# Mutating an antibody Fv against a response regulator receiver domain

The target is a response regulator receiver domain-containing protein from Hydrobacter penzbergensis, and the sequence shown may be one domain of the full protein. The binder is an antibody Fv, numbered sequentially along each chain rather than by an antibody convention.

Target sequence: MTVNILIADDDEVMLQIIRSVLSRGKGFQLFIARNGKEAIQIKEKNKIDLVITDLMMPYANGFEVISAFRRDPETAGVPVVIVSSIGNEEAVIEGFKLGADDFIQKPIQVGEFMSRINRLLAKSSTNLP

Starting Fv: VH: QVQLKESGPGLVAPSQSLSITCTVSGFFLRFYEVNWVRQPPGKGLEWLGMIDFNGEAVYNSALKSRLSISKDNSKSQVFLKMNSLHTDDTARYYCARRPSGYLEYWGQGTTLTVSS VL: DIQMTQSPASLSASVGETVTITCRASGNVDFDLAWYQQKQGKSPQLLVYYVSKLADGVPSRFSGSGSGTQYSLKINSLQPEDFGSYYCQHDEDYPLTFGGGTKLEIK

Structure prediction before any mutation:
């Protein structure tokens, strides 16, 4: 089963890092957005199983990406992880208020990052007896 | 709950300046774009401009020379200024918060009458 | 700048009827098309975003459709609270522009 992961960040270096880290995993298909508007368009055209989003992006920021997923019943349960250079209290409060599942401050640590991603994917795929 | 409320002078003479304040609550202004829209009596909606989360503004090109939008994040206020008023500027003025692709939350609007 | 041509400008209908309002854009707006309802003396309220997504609390008798430059708002089985004005709006790029509006009146 292919797991579809949307990655939204306007920093090409950060995109390359996240792509490289996730490419080591098995069964991931990666969808790349370079701003929040692209992320929302990809959401509308594809089944997405997990979102990794930056906060401060042009046109539509990461908070707007979270809101778009949560507002649509078809995507309201999709796990959303914030990966951002901004880690101040207001940003963290707003992110979780909107329904983010985790907040990871840049720079990412590969082991921690993968552990958090895998935890969220495991929770969202649970079949209860 | 997200709320926006416009406050303005009500009546202004031609050639004078307009200043309207949009006071917001229920969200951090520093993270969201706010837009201004007006509606002349009995007419349709006209977009005036916006200020983004970084404090950068974009204006309706037909009005750009007369418009200024600014904000104070600490006071949760957005300001609309328009110079050189005409009677044609008589309208109800709204502020609205924009998620990408639409204007979801609107203030109640404030009426400006430009008359001598 | 993308201009929105909305039709009809006014429409009379009875409770229970189905009506369609159309909007034509001067360029492709594809994804970034919204519809607003405005009741007399009130602020506009979002009805439809992203062409076809219903805003929170909007009854399913409203539906949006279209692509490219042609868009429609359909209201099935009109109710008394549906009378008012309707506006389309694009959000592809600045400036945002609205259609000229459609006033929906009780016959």
């Amino acid at each position: 089963m292919t797991v579809n992961i949307l990655i939204a960040d306007d920093d090409e270096v950060m995109l390359q890092i996240i792509r490289s880290v996730l490419s080591r995993g098995k069964g991931f298909q990666l969808f790349i957005a370079r701003n929040g508007k692209e992320a929302i368009q990809i959401k509308e055209k594809n089944k997405i199983d997990l979102v990794i989003t930056d906060l401060m992006m042009p046109y539509a920021n990461g908070f707007e990406v979270i809101s778009a997923f949560r507002r649509d019943p078809e995507t309201a349960g999709v796990p959303v992880v914030i990966v951002s250079s901004i880690g101040n209290e207001e940003a963290v409060i707003e992110g979780f208020k909107l329904g983010a599942d985790d907040f990871i401050q840049k720079p990412i640590q590969v082991g921690e990052f993968m552990s958090r991603i895998n935890r969220l994917l495991a929770k969202s795929s649970t079949n209860l007896p | 709950q997200v709320q926006l409320k416009e406050s303005g002078p009500g009546l202004v003479a031609p050639s004078q300046s307009l200043s309207i304040t949009c006071t917001v609550s229920g969200f951090f202004l520093r993270f969201y774009e706010v837009n201004w829209v007006r509606q002349p009596p009995g007419k349709g909606l006209e977009w005036l401009g916006m200020i983004d989360f970084n404090g950068e503004a974009v204006y309706n090109s037909a009005l750009k020379s007369r418009l200024s939008i600014s904000k104070d994040n600490s006071k949760s206020q957005v300001f609309l200024k328009m110079n050189s008023l005409h009677t044609d500027d008589t309208a109800r003025y709204y502020c609205a918060r924009r998620p990408s692709g639409y204007l979801e939350y609107w203030g109640q609007g404030t009426t400006l009458t430009v008359s001598s | 700048d993308i201009q929105m041509t909305q039709s009809p400008a006014s429409l009379s209908a009875s409770v229970g009827e189905t009506v369609t309002i159309t909007c034509r854009a001067s360029g492709n707006v594809d994804f970034d098309l919204a519809w607003y309802q405005q009741k007399q003396g009130k602020s506009p309220q979002l009805l439809v975003y992203y062409v076809s997504k219903l805003a929170d609390g909007v009854p399913s008798r409203f539906s949006g459709s279209g692509s490219g430059t042609q868009y429609s708002l359909k209201i099935n089985s009109l109710q008394p609270e549906d009378f008012g004005s309707y506006y389309c709006q694009h959000d592809e790029d600045y400036p945002l522009t609205f259609g000229g509006g459609t006033k929906l009146e009780i016959k």

The target site is mostly helical and rich in charge, with Lys37, Glu44, Glu64, Arg71, Glu90 and Glu94 lying alongside nonpolar residues such as Ile40, Met56 and Phe63. Each variant is built on, and compared with, the best design so far, called the reference. All structures and binding changes come from computation, and none is measured.

## 1. Heavy-chain Arg30 to Pro and Tyr105 to Arg

Heavy-chain Arg30, in CDR-H1, forms a salt bridge with target Glu90, while Tyr105, in CDR-H3, has no consistent target contact. With Pro and Arg in their places, predicted binding is much weaker.

The variant cannot be placed on the target with confidence, so its contacts are unknown. Proline removes a charge and restricts the backbone, which could disturb CDR-H1, but either mutation may be responsible. The starting design remains the reference.

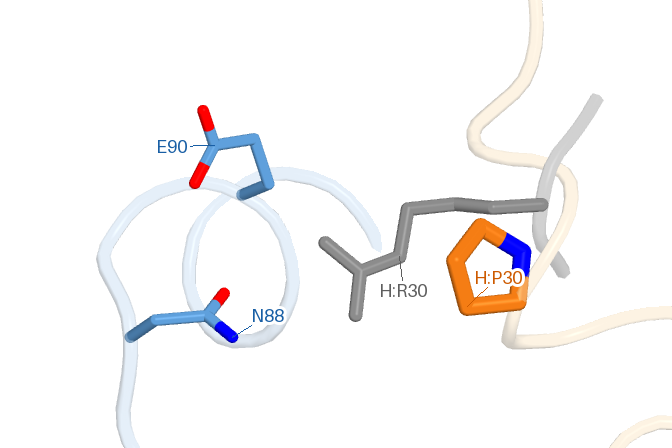
Heavy-chain Arg30 to Pro is shown with target Asn88 and Glu90, the old side chain in gray, the new one in orange and target residues in blue. Only one of the repeated predictions is pictured each time, with dashes for its possible hydrogen bonds; the text counts only contacts that most of the models share.

## 2. Heavy-chain Tyr102 to Phe and light-chain Asp32 to Arg

Heavy-chain Tyr102, in CDR-H3, hydrogen-bonds to target Arg71, and light-chain Asp32, in CDR-L1, pairs with the charge of target Lys37. Changing them to Phe and Arg leaves predicted binding about the same.

Phe102 has no regular contact, and Arg32 merely rests against Lys37. Elsewhere, heavy-chain Phe53 and Ser100 reach target Met57 and Ala68, respectively, and light-chain Asp30 forms a salt bridge with target Lys45. These gains may offset the lost bonds. Neither mutation is kept.

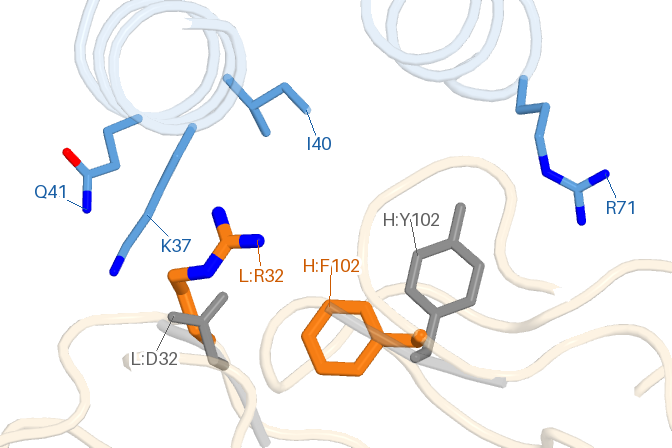
Light-chain Asp32 to Arg and heavy-chain Tyr102 to Phe are shown with target Lys37, Ile40, Gln41 and Arg71.

## 3. Heavy-chain Asp52 to Ala and Pro99 to Asp

Heavy-chain Asp52, in CDR-H2, makes no lasting target contact, and Pro99, in CDR-H3, only grazes target Glu64. Mutating them to Ala and Asp is expected to help, and this variant becomes the reference.

The contacts explain little. Ala52 has no steady partner, Asp99 sits near the like-charged Glu64, and heavy-chain Arg98 approaches the like-charged target Lys37. Light-chain Asp91 does gain a backbone hydrogen bond to Lys37. Removing proline might let CDR-H3 settle differently, but neither mutation can be credited alone.

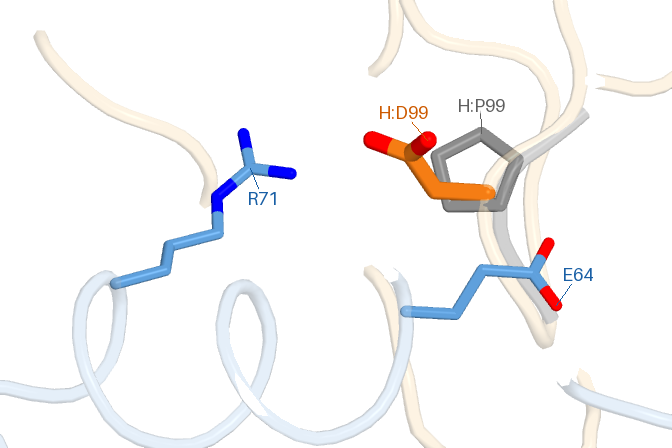
Heavy-chain Pro99 to Asp is shown with target Glu64 and Arg71.

## 4. Heavy-chain Phe28 to Ala and Tyr32 to Val

In CDR-H1, heavy-chain Phe28 lies against target Glu90 and Glu94, while Tyr32 both touches and hydrogen-bonds to Glu94. The variant with Ala28 and Val32 is predicted to bind far worse and is discarded.

No reliable bound arrangement emerges. The small side chains probably cannot cover the helix surface that the aromatic rings occupied, and valine has no hydroxyl to offer Glu94.

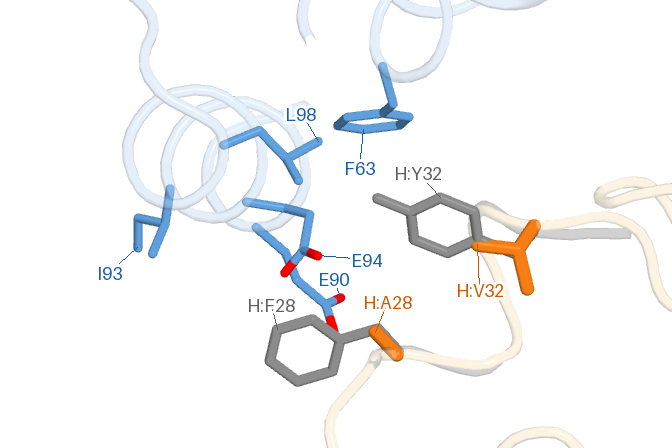
Heavy-chain Phe28 to Ala and Tyr32 to Val are shown with target Phe63, Glu90 and Glu94.

## 5. Heavy-chain Phe53 to Gly and Ser100 to Ala

Heavy-chain Phe53, in CDR-H2, contacts target Met56. Ser100, in CDR-H3, sits against target Glu64 and makes a backbone hydrogen bond to it. With Gly53 and Ala100, predicted binding is stronger, and both are carried forward.

Gly53 loses the Met56 contact, Ala100 only brushes target Ile40, Ala60 and Glu64, and heavy-chain Phe28 leaves target Glu94. These losses do not account for the gain, although a methyl group may suit the partly nonpolar surroundings of position 100.

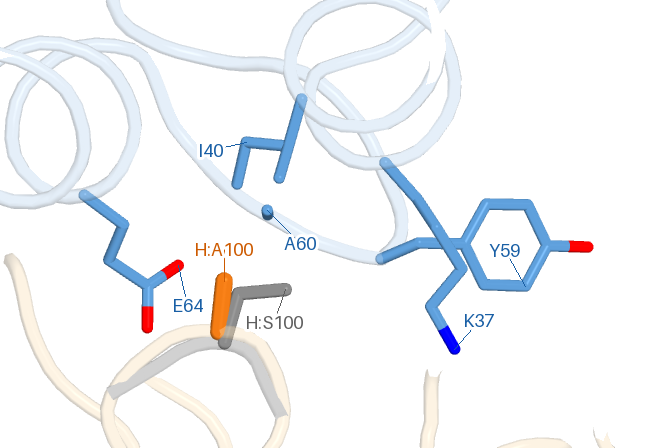
Heavy-chain Ser100 to Ala is shown with target Ile40, Ala60 and Glu64.

## 6. Heavy-chain Arg30 to Tyr and light-chain Asp91 to Pro

Heavy-chain Arg30 bridges to target Glu90, and light-chain Asp91, in CDR-L3, makes a backbone hydrogen bond to target Lys37. Substituting Tyr and Pro is expected to hurt greatly, so the reference stands.

Tyr30 retains a hydrogen bond to Glu90 without the charge pairing, and Pro91 loses its contact. Light-chain Phe31 and Tyr50 also leave target Gln41 and Ile40, and heavy-chain Tyr102 loses its bond to target Arg71. Such scattered losses suggest a shifted interface, perhaps because proline reshapes CDR-L3.

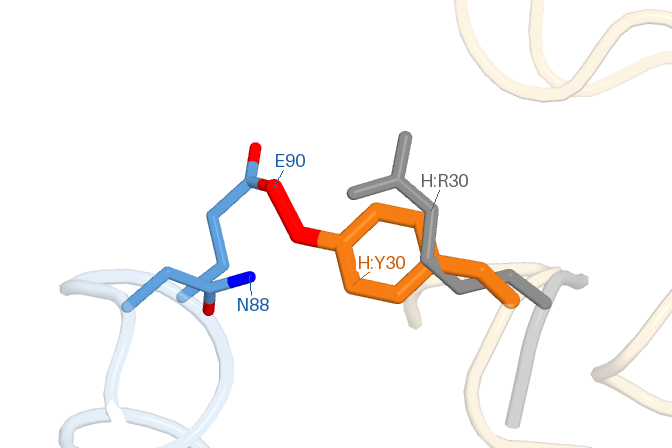
Heavy-chain Arg30 to Tyr is shown with target Asn88 and Glu90.

## 7. Heavy-chain Phe28 to Tyr and Tyr32 to Leu

Heavy-chain Phe28 touches target Glu90, while Tyr32 lies against target Phe63 and Glu94 and hydrogen-bonds to the latter. Predicted binding falls sharply with Tyr28 and Leu32, and neither is kept.

Tyr28 contacts both Glu90 and Glu94, but Leu32 only skims its surroundings. Heavy-chain Arg98 gains a salt bridge with target Glu64, and Asp99 moves away from that residue, yet this does not compensate. Loss of the ring and hydroxyl at position 32 is a plausible cause.

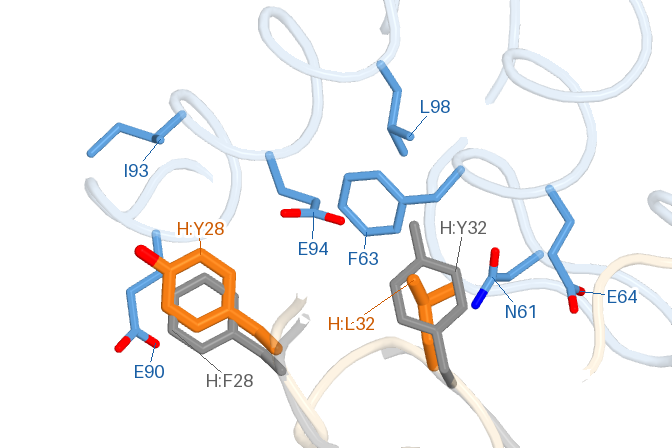
Heavy-chain Tyr32 to Leu and Phe28 to Tyr are shown with target Phe63, Glu90 and Glu94.

## 8. Heavy-chain Gly53 to Phe and Gly101 to Leu

Neither heavy-chain Gly53 nor Gly101, in CDR-H3, has a steady target contact. The variant restores Phe53 and introduces Leu101. It is predicted to bind better and becomes the reference.

Phe53 again meets target Met56, Leu101 nestles against target Lys37 and Ile40, and light-chain Asp30 gains a salt bridge with target Lys45. Leucine plausibly fills vacant space beside the isoleucine and the hydrocarbon stem of the lysine. Because predictions improve both when Phe53 leaves and when it returns, its own contribution is unclear.

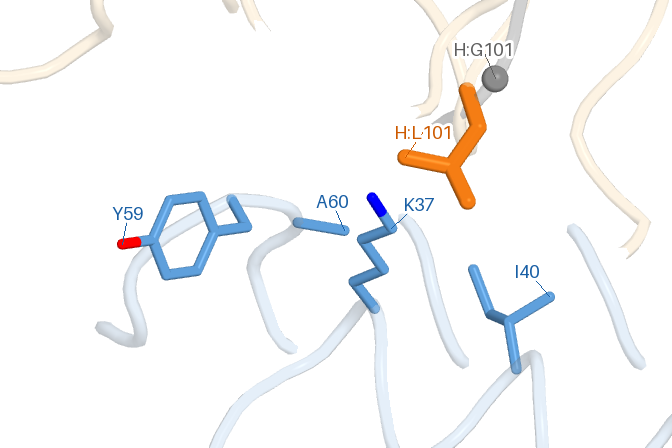
Heavy-chain Gly101 to Leu is shown with target Lys37, Ile40, Tyr59 and Ala60.

## 9. Heavy-chain Leu101 to Tyr and light-chain Asp32 to Leu

Heavy-chain Leu101 touches target Lys37 and Ile40, and light-chain Asp32 forms a salt bridge with Lys37. With Tyr and Leu in these positions, predicted binding is weaker, and the reference is unchanged.

Tyr101 keeps both contacts, reaches target Ala60 and hydrogen-bonds to the Lys37 backbone. Leu32 touches Lys37 without balancing its charge. That loss may matter, but variant 2 tolerates it, so the bulk of Tyr101 may also be at fault.

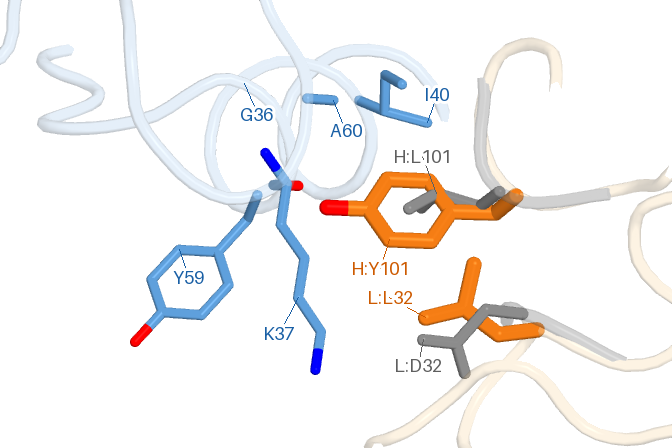
Heavy-chain Leu101 to Tyr and light-chain Asp32 to Leu are shown with target Lys37, Ile40 and Ala60.

## 10. Heavy-chain Tyr32 to Met and light-chain Asp91 to Asn

Heavy-chain Tyr32 touches and hydrogen-bonds to target Glu94, and light-chain Asp91 makes its backbone bond to target Lys37. The change to Met and Asn is expected to hurt and is not adopted.

Asn91 preserves the backbone bond, whereas Met32 contacts target Phe63 instead of Glu94. Heavy-chain Phe28, Arg98 and Asp99 gain contacts with target Glu94, Glu64 and Ser67, respectively, without making up the difference. Losing the tyrosine hydrogen bond is a likely cost, though removing the charge near Lys37 may contribute.

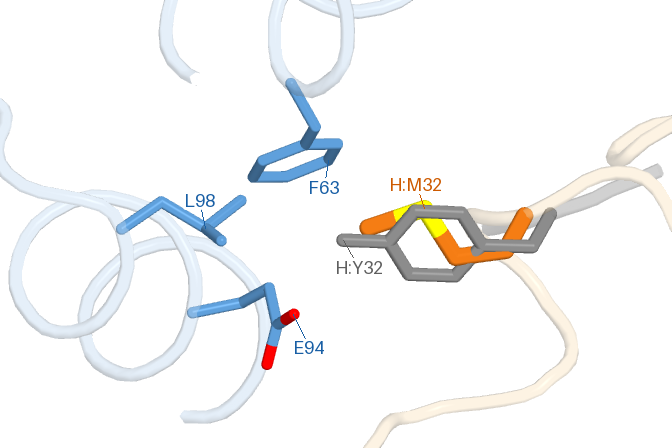
Heavy-chain Tyr32 to Met is shown with target Phe63, Glu94 and Leu98.

## 11. Heavy-chain Arg98 to Val and Asp99 to Ser

In CDR-H3, heavy-chain Arg98 hydrogen-bonds to the backbone of target Tyr59, and Asp99 lightly touches target Glu64. The variant with Val98 and Ser99 is predicted to bind much worse and is dropped.

Val98 only grazes Glu64, and Ser99 makes slight contact with target Ser67 and Arg71. Heavy-chain Tyr102 loses Arg71, and light-chain Asp30 loses a hydrogen bond to target Gln41. Valine has neither the reach nor the hydrogen-bond donors of arginine, so CDR-H3 may lose an anchor.

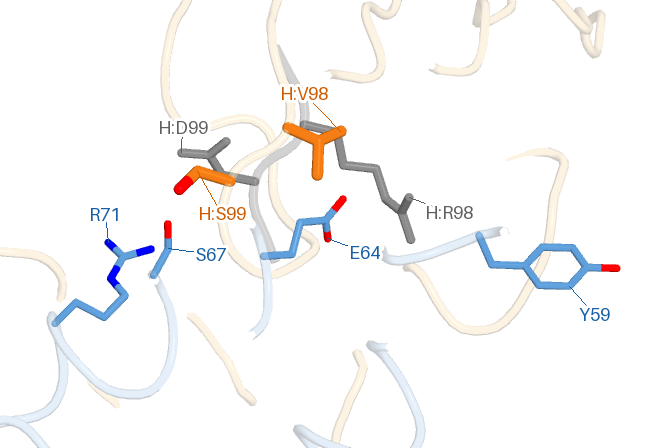
Heavy-chain Asp99 to Ser and Arg98 to Val are shown with target Tyr59, Glu64, Ser67 and Arg71.

## 12. Heavy-chain Phe28 to Tyr and Phe31 to Leu

Heavy-chain Phe28 touches target Glu90. Nearby in CDR-H1, Phe31 sits among target Met56, Phe63, Glu90, Ala91 and Glu94, with a backbone hydrogen bond to Asn61. Tyr28 and Leu31 together make predicted binding far weaker, and the reference is retained.

Leu31 keeps the backbone bond but loses Met56 and Glu90, while Tyr28 makes only glancing contact with Glu94. Leucine probably underfills this pocket. However, Tyr28 also appears in variant 7 and may share the blame.

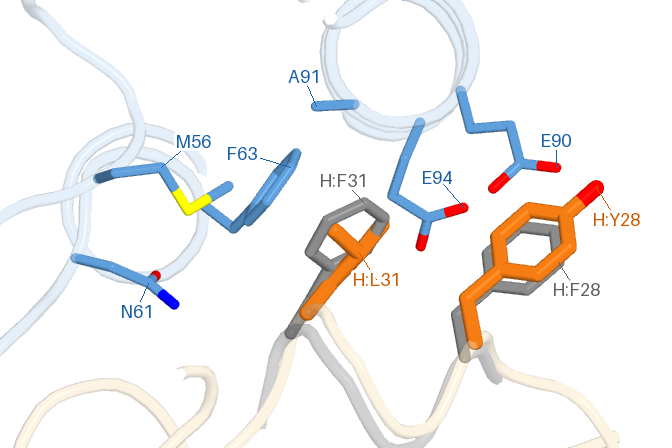
Heavy-chain Phe31 to Leu and Phe28 to Tyr are shown with target Met56, Phe63, Glu90, Ala91 and Glu94.

## 13. Heavy-chain Tyr102 to Leu and Glu104 to Asp

Both heavy-chain residues engage target Arg71 from CDR-H3, Tyr102 through packing and a hydrogen bond and Glu104 through a salt bridge. With Leu102 and Asp104, predicted binding is stronger, giving a new reference.

Leu102 hardly meets Arg71, but Asp104 keeps the salt bridge. Heavy-chain Asp99 now pairs with Arg71 too and hydrogen-bonds to target Ser67. The smaller side chains may allow the arginine to settle between the aspartates, although their separate effects are unresolved.

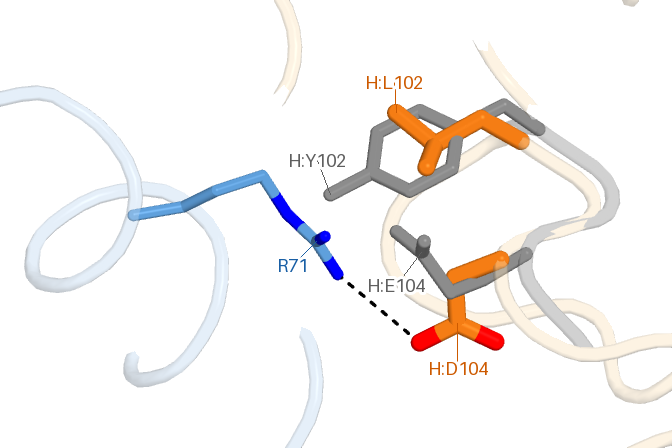
Heavy-chain Tyr102 to Leu and Glu104 to Asp are shown with target Arg71.

## 14. Heavy-chain Arg30 to Lys and Arg98 to Leu

Heavy-chain Arg30 pairs with target Glu90, and Arg98 bonds to the target Tyr59 backbone. Replacing them with Lys and Leu is expected to hurt substantially, and neither is carried forward.

Lys30 maintains the salt bridge. Leu98 loses the hydrogen bond and only brushes target Glu64, while heavy-chain Leu101 leaves target Ile40. This pattern points toward position 98 as the likelier cause.

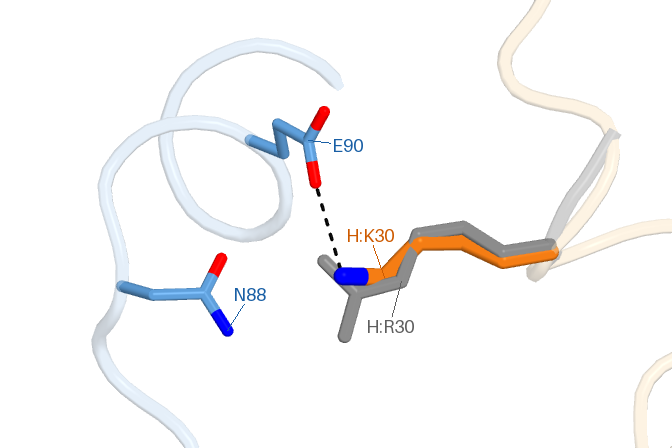
Heavy-chain Arg30 to Lys is shown with target Asn88 and Glu90.

## 15. Heavy-chain Gly26 to Tyr and Arg98 to Thr

Heavy-chain Gly26, in CDR-H1, makes a backbone hydrogen bond to target Lys97, and Arg98 reaches the target Tyr59 backbone. The Tyr26 and Thr98 variant is predicted to bind far worse and is set aside.

Tyr26 preserves its backbone bond, but Thr98 only skims target Glu64. Heavy-chain Tyr32 gains contact with Glu64 as Phe31 loses target Met56. Threonine is polar but appears too short to stand in for arginine.

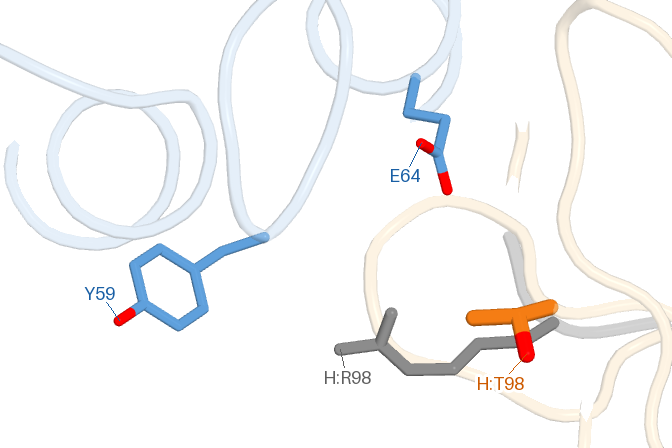
Heavy-chain Arg98 to Thr is shown with target Tyr59 and Glu64.

## 16. Heavy-chain Arg98 to Leu and light-chain Leu96 to Ala

Heavy-chain Arg98 bonds to the target Tyr59 backbone, whereas light-chain Leu96, in CDR-L3, has no consistent target contact. With Leu98 and Ala96, predicted binding is much weaker, and the reference stays.

Ala96 likewise has no steady partner. As in variant 14, Leu98 only grazes target Glu64 and heavy-chain Leu101 loses target Ile40. The repetition suggests that Arg98 also helps position its loop, though Ala96 could alter packing within the Fv.

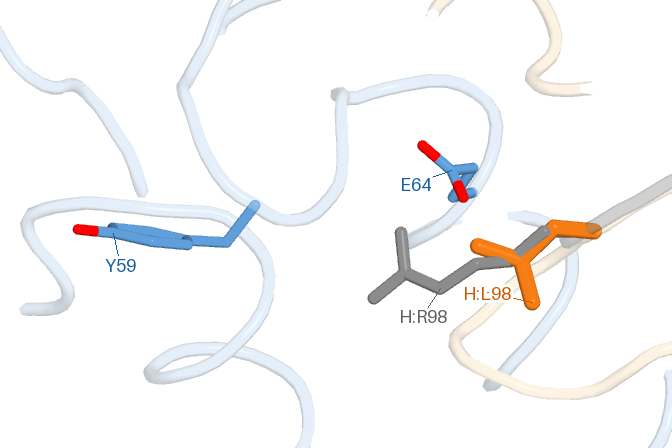
Heavy-chain Arg98 to Leu is shown with target Tyr59 and Glu64.

## The final design

Variant 13 is the best overall, with a confidently modelled interface and far stronger predicted binding than the start. It carries heavy-chain Asp52 to Ala, Pro99 to Asp, Ser100 to Ala, Gly101 to Leu, Tyr102 to Leu and Glu104 to Asp. The light chain is unchanged.

Final Fv: VH: QVQLKESGPGLVAPSQSLSITCTVSGFFLRFYEVNWVRQPPGKGLEWLGMIAFNGEAVYNSALKSRLSISKDNSKSQVFLKMNSLHTDDTARYYCARRDALLLDYWGQGTTLTVSS VL: DIQMTQSPASLSASVGETVTITCRASGNVDFDLAWYQQKQGKSPQLLVYYVSKLADGVPSRFSGSGSGTQYSLKINSLQPEDFGSYYCQHDEDYPLTFGGGTKLEIK

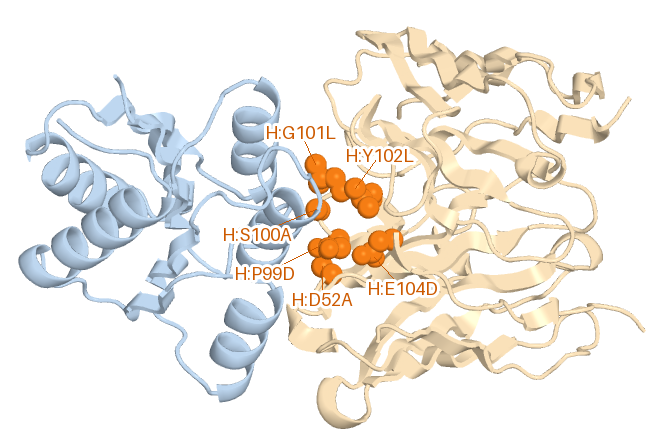
The final complex shows the target in pale blue and the binder in pale orange, with side chains that differ from the start as orange spheres.

## What the target wants

Because mutations come in pairs, single-position preferences are inferences. In heavy-chain CDR-H1, the predictions favor aromatic coverage: Phe28 against target Glu90, Phe31 in the pocket by target Met56 and Phe63, and Tyr32 offering its hydroxyl to target Glu94. Arg30 supplies a positive partner for Glu90.

In heavy-chain CDR-H3, they favor Arg98 reaching the target Tyr59 backbone, a small Ala100, a hydrophobic Leu101 against target Lys37 and Ile40, and aspartates at 99 and 104 around target Arg71. Position 102 need not be aromatic. On the light chain, the favored design keeps acidic residues facing target Lys37 and Lys45, Phe31 and Tyr50 over Ile40, and Lys53 paired with target Glu44 and Asp72.

The predictions disfavor shorter, uncharged replacements for heavy-chain Arg98 and the loss of CDR-H1 aromatic rings. Proline at heavy-chain 30 or light-chain 91 also appears risky, and extra contacts elsewhere do not reliably make up for a lost anchor.